The target is a co-chaperone DjlA N-terminal domain-containing protein from Rhodobacterales.

Target sequence: MVDRILALFGGTATEELPEPDARLALGALLVRVAKSDDRYRFSEIQQIDRILALRNALNPIEAAKLRATCEKIEAQAPPTEEFAALIRENVSYTERLGAVQALWQVMLADGIRHENEDALVALIEGTLGVSRADSAAARAEVAGGGA

Starting minibinder: SFARRLRRLFRRLSRRELFRLYRIVQREMREARRRGEGTEEFRLLRRINWLLVFVAYSRFGDEFDRFANQ

Predicted complex (target, then binder):
Amino acid sequence: MVDRILALFGGTATEELPEPDARLALGALLVRVAKSDDRYRFSEIQQIDRILALRNALNPIEAAKLRATCEKIEAQAPPTEEFAALIRENVSYTERLGAVQALWQVMLADGIRHENEDALVALIEGTLGVSRADSAAARAEVAGGGA
Amino acid sequence: SFARRLRRLFRRLSRRELFRLYRIVQREMREARRRGEGTEEFRLLRRINWLLVFVAYSRFGDEFDRFANQ
């Protein structure tokens, strides 16, 4: 059956996701992380909405709508390891790094730092395939660039 | 990669074609689930379904949401 579906359409692809697809993919991952473990402290709807708003220049209503769409996509997503691989294959490094930067903005604004948040950041970095060096640079930019 | 090729294919389908394909994939997943969620058939259909849902929401938003929940 799957082979018939593939044969019907055929094709090749080497291009990265357009920006709208990237925001949905990254938002769906944030939802997955928030649902999977209370230890990460960013399971609350407000924190997801703040990250989405910062990353995508949205007001709170727009962010909540985007999060709701991301929740529907996440509900049908494969297990986290496979989901992460699909995101790394389909979302540009620049977009994945931007999500990490938005994560740092939310985490630093809350003023809460503890071992569970370090583990959450490490999980997101690993899941998105963002280097620790680039993540640390993004953190420093957010901390030093605050207005 | 296989995921990128499928995504590109799904993006060039018309709305009607993409929505119809969603129904087909949903039916195939239900049938494959009966044979086991650990099978390669089911795992492949799940990947295809996610890419399809992802593209459908990206392109059609609330319109796809209403269709999928009928």

Every structure and outcome described here is a computed prediction, not a measurement.

What does A3Q+R7L do in the binder's first helix? Predicted affinity stays about level, and the starting design remains the baseline. Leucine gives up R7's hydrogen bonds to the target's N90 and E15 backbone, while Q3 settles against target L86. Gains and losses may be cancelling out.

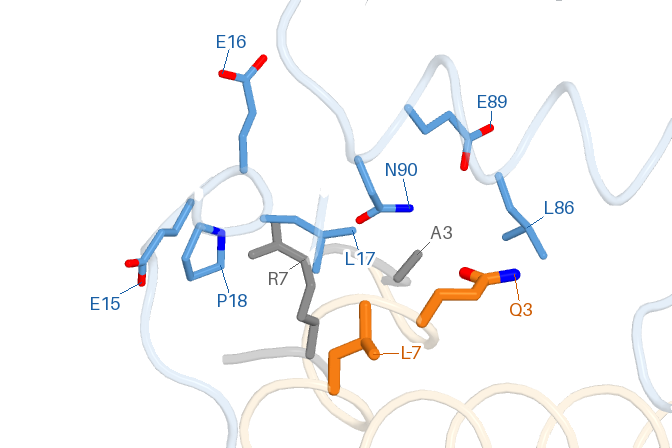
A3Q+R7L near target E15, L17, L86 and N90, with old side chains gray, new ones orange and target residues blue. Each close-up shows one of several predicted models, with close polar atoms joined by dashes; the text counts only contacts that most of the models share.

How about R5S, in the same helix? The calculation is essentially indifferent, so the baseline stands. The short serine loses arginine's contact with target T12, which suggests that this contact contributes little.

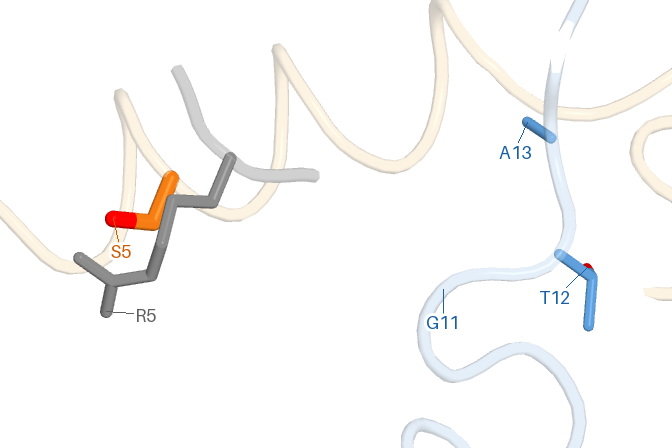
R5S beside target G11, T12 and A13.

What happens with R47F in the binder's third helix? Predicted affinity decreases, and the change is dropped. R47 lies against target E82 and forms a salt bridge that phenylalanine cannot make. Losing that charge pair is a plausible cause, though the new design cannot be placed reliably on the target.

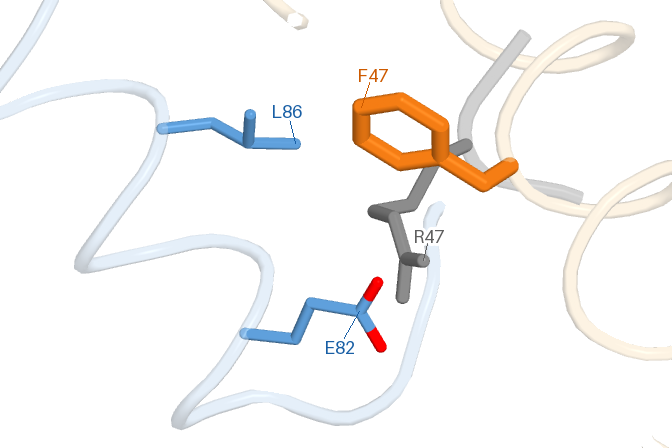
R47F with target E82 and L86.

How does Y57F+D65Y fare? It is strongly disfavored by the calculation. In the baseline, binder Y57 rests on target T69, K72 and I73, and binder D65 pairs with the charge of K72. The changes remove a hydroxyl and a negative charge, but the resulting pose is uncertain and neither can be blamed alone.

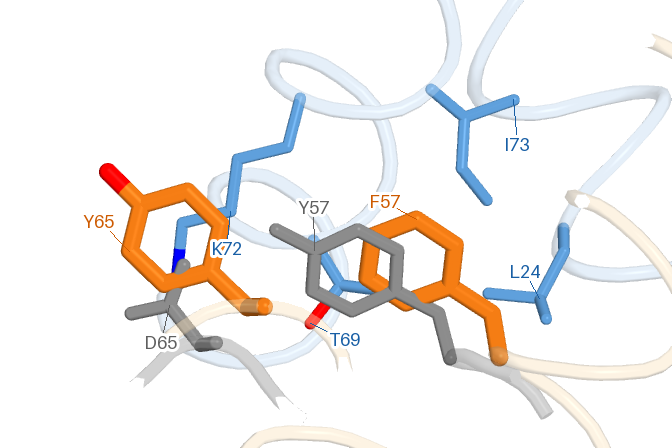
Y57F+D65Y alongside target T69, K72 and I73.

What comes of A3S? Predicted affinity increases sharply, making this the new baseline. Alanine only grazes the target, whereas serine hydrogen-bonds to target E89 and N90. A small polar side chain seems well matched here, reaching both partners with little added bulk. Elsewhere, binder W50 gains a hydrogen bond to the backbone of target I73.

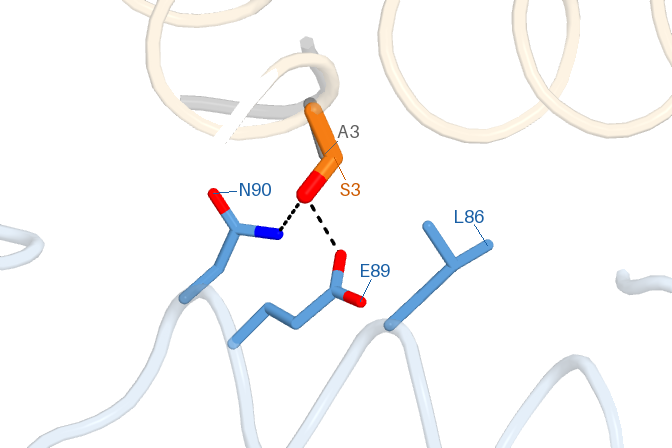
A3S next to target L86, E89 and N90.

Where does R5I+L13P lead? The modelled interface deteriorates badly, and the pair is discarded. Neither binder position has a firm target contact before or after, yet the binder shifts: S3 and R4 lose their hydrogen bonds to target E89, and R7 leaves target L17. Proline may reshape the loop after the first helix, although its effect is not separated from that of R5I.

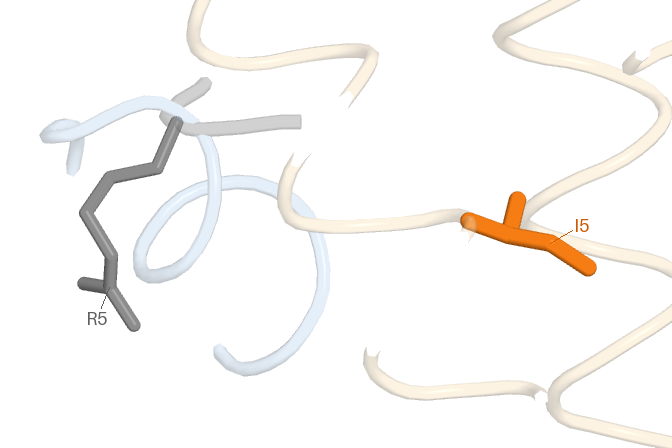
R5I, with the old binder overlaid on the new pose and no target residue close enough to show.

What is the effect of L9F+W50F? The modelled interface improves, and both changes join the baseline. Binder F50 keeps tryptophan's contacts with target I73, A77, P78, F83 and L86, while giving up the Q76 contact and the I73 backbone hydrogen bond. The binder's new F9 just brushes the target's own F9. A wholly nonpolar ring may suit the hydrophobic patch around position 50, but either change could supply the gain.

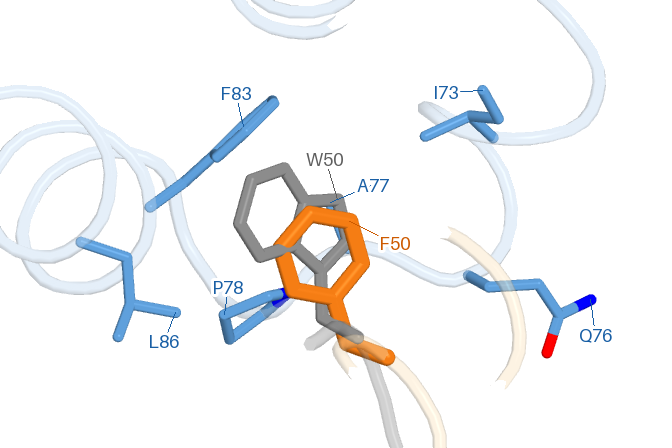
W50F among target I73, A77, P78, F83 and L86.

And R5Y+R46L? Predicted affinity decreases steeply, so neither is kept. Leucine loses R46's salt bridge to target E82 and most of its contact with target P78 and P79. At binder position 5, arginine now lies against target F9, whereas tyrosine only skims target L6 in a shifted pose. The lost salt bridge is a plausible cause, but the two changes cannot be disentangled.

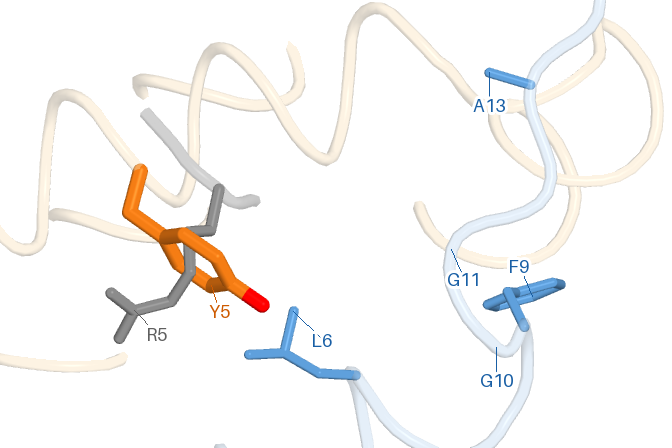
R5Y near target L6, F9 and A13.

How does the binder respond to R7K+R47Y? The modelled interface deteriorates markedly. Lysine retains the hydrogen bond to target N90 but trades the target's E15 backbone and L17 for P20. Tyrosine still touches target L86 but loses the E82 salt bridge. That echoes R47F, though both changes may contribute here.

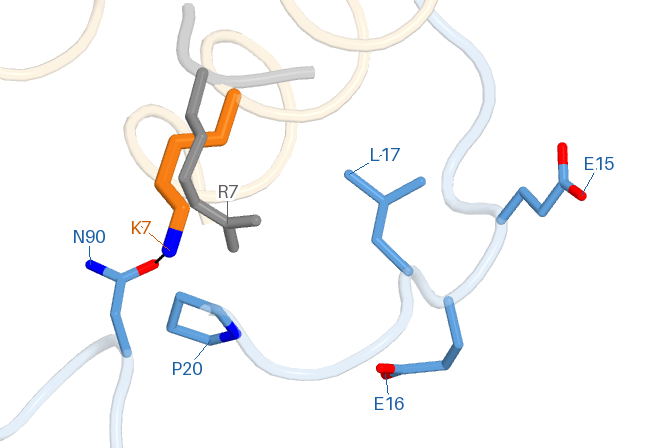
R7K with target E15, L17, P20 and N90.

What about S1Y+F50W? The calculation strongly disfavors it, and the baseline keeps S1 and F50. Tryptophan touches the same hydrophobic target residues as phenylalanine, and binder position 1 only grazes target E89 either way. The contacts do not explain the drop.

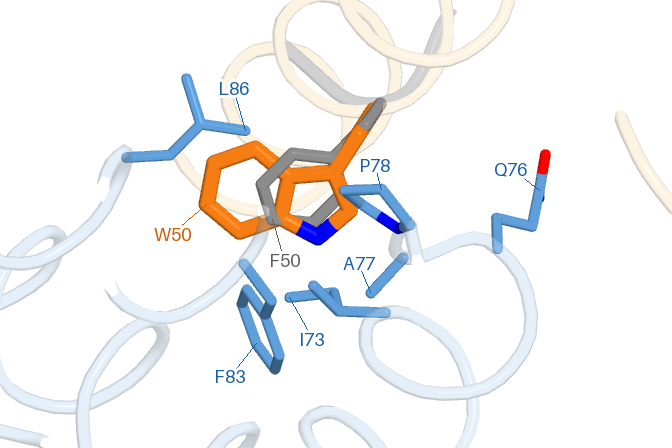
F50W among target I73, A77, P78, F83 and L86.

What does I24V do in the binder's second helix? Predicted affinity is about unchanged, and I24 stays. Both branched side chains rest against target M1, so isoleucine's extra carbon appears to matter little.

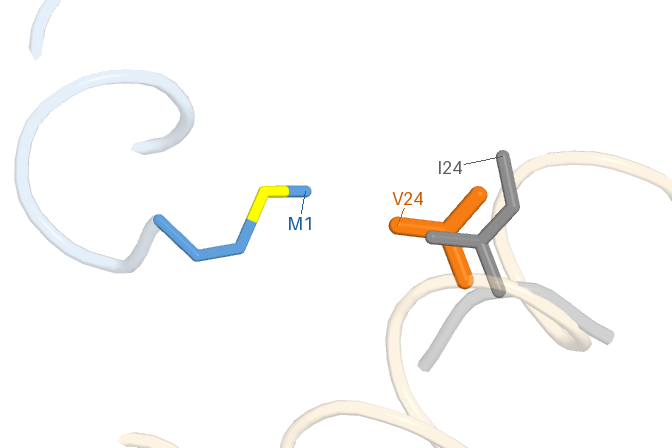
I24V beside target M1.

What does the calculation make of R4Y+R5L in the binder's first helix? The pair is disfavored, and both arginines stay. R4 hydrogen-bonds to the backbone of target E89, whereas tyrosine merely brushes E89 and N90. Leucine also gives up R5's contact with target F9. Either loss could matter, as could removing two positive charges from a helix that faces acidic target residues.

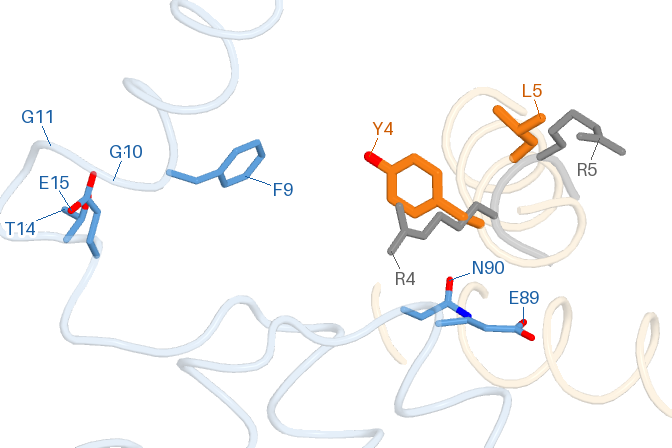
R4Y+R5L near target F9, E15, E89 and N90.

How does F9M+N49L turn out? The modelled interface holds roughly steady, leaving the baseline as it is. Methionine makes contact with target L8 in place of a glancing touch on target F9, while leucine forfeits N49's hydrogen bond to target Q76. These effects could be offsetting, or both could be small.

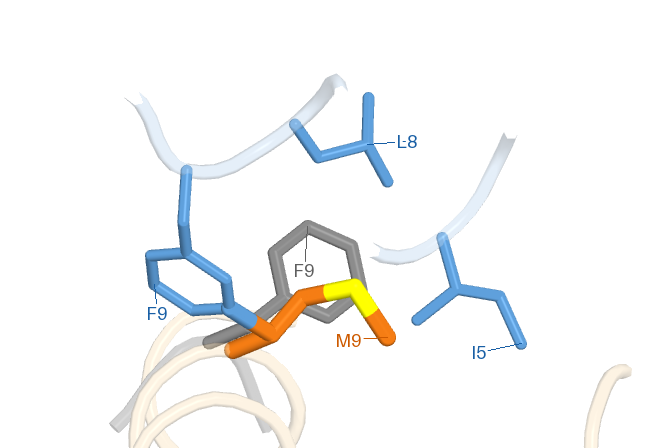
F9M near target I5, L8 and F9.

What follows from V53A+F54A in the third helix? The design is favored by the calculation and becomes the baseline. The alanines surrender most of V53's contact with target Q76 and F54's with target L17, D21, L24, A25 and I73. However, the binder repositions, and its R7 gains salt bridges to target E19 and D21 along with closer contact with N90. Removing bulk may let the arginine reach this acidic patch, though the share of each change is unknown.

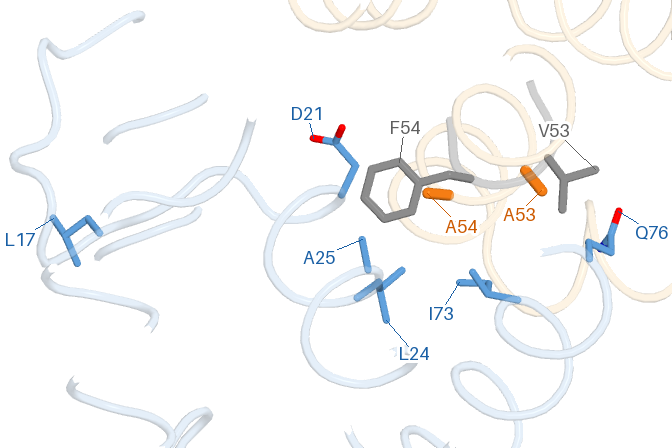
V53A+F54A facing target L17, D21, L24, A25, I73 and Q76.

What does R7H+A53M bring? Predicted affinity decreases greatly, and the pair is set aside. Histidine hydrogen-bonds to target D21 and touches L17 and P18, but lacks arginine's salt bridges and its bond to target N90. Methionine adds contact with target I73 and Q76, while the pose moves and binder S3 loses its bond to target E89. A shorter, mostly neutral residue at 7 and renewed bulk at 53 could each be responsible.

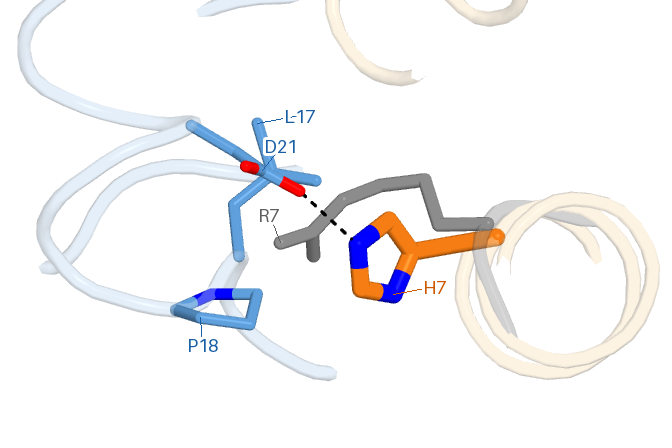
R7H by target L17, P18 and D21, with the old binder overlaid on the new pose.

How does R7P play out? The modelled interface deteriorates severely, so arginine stays. Proline rests against target L17 but loses the salt bridges to target E19 and D21 and the hydrogen bond to N90. The binder also shifts, taking its V55 off target D21 and its S58 off target P20. The missing charge probably matters, and proline may also distort the first helix, since it cannot donate a backbone hydrogen bond.

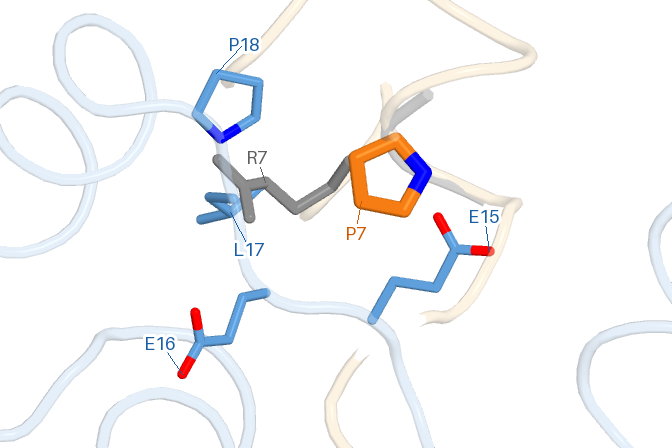
R7P near target E15, E16, L17 and P18, with the old binder overlaid on the new pose.

What results from R7K+D65F? It is heavily disfavored by the calculation, and the baseline holds. Lysine keeps a positive charge but lacks the broad guanidinium group with which arginine can engage target E19, D21 and N90 at once. Phenylalanine, in the binder's fourth helix, cannot replace D65's salt bridge to target K72. No reliable pose emerges, so either explanation remains tentative.

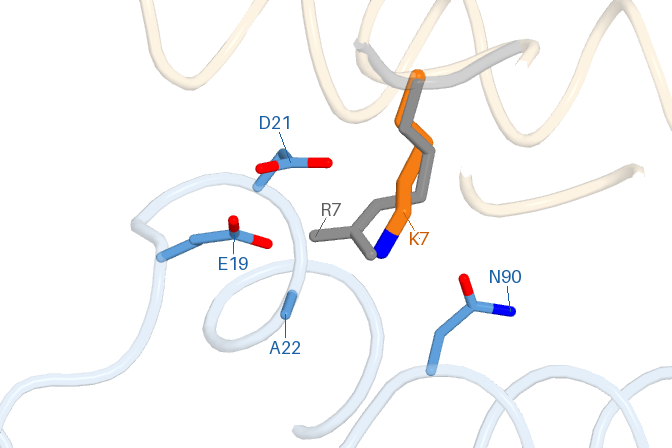
R7K near target E19, D21, A22 and N90, with the variant overlaid on the earlier design's pose.

The best design overall carries A3S+L9F+W50F+V53A+F54A. Its predicted affinity is far above that of the start, and its interface is modelled with confidence.

Final sequence: SFSRRLRRFFRRLSRRELFRLYRIVQREMREARRRGEGTEEFRLLRRINFLLAAVAYSRFGDEFDRFANQ

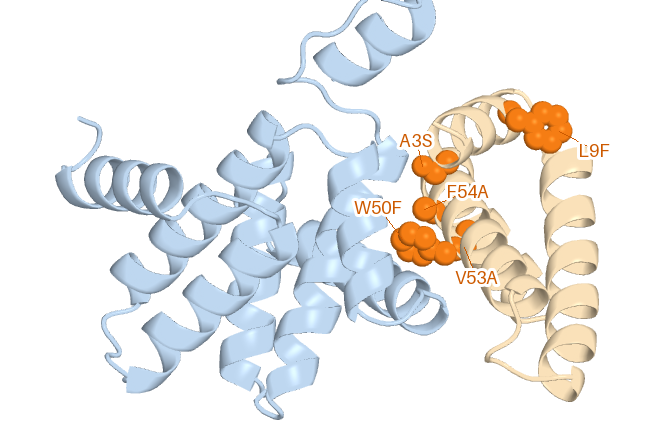
The whole final complex, with the target pale blue, the binder pale orange and the side chains that differ from the start as orange spheres.

For this target, the predictions favor a compact hydrophobic contact surrounded by complementary charges. In the binder's third helix, F50 covers target I73, A77, P78, F83 and L86, while Y57 lies along target T69, K72 and I73. Designs with phenylalanine at 50 come out ahead of those with tryptophan in both comparisons, though each includes a second change. Small side chains at binder positions 53 and 54 are favored as a pair, even at the cost of direct contacts.

In the first helix, the clearest single gain is a small hydrogen-bonding residue, serine, at binder position 3, facing target E89 and N90. Arginines meet the target's acidic patches: binder R7 and R11 pair with E19 and D21, R46 and R47 pair with E82, and R4 bonds to the backbone of E89. The charges reverse in the fourth helix, where binder D62 and D65 meet target K65 and K72.

The predictions argue against exchanging the charges at binder positions 4, 46, 47 and 65 for hydrophobic or aromatic side chains, although only 47 is changed on its own. Position 7 tolerates leucine alongside A3Q at the start, but every later design that replaces its arginine is strongly disfavored. Proline in or just after the first helix also looks best avoided.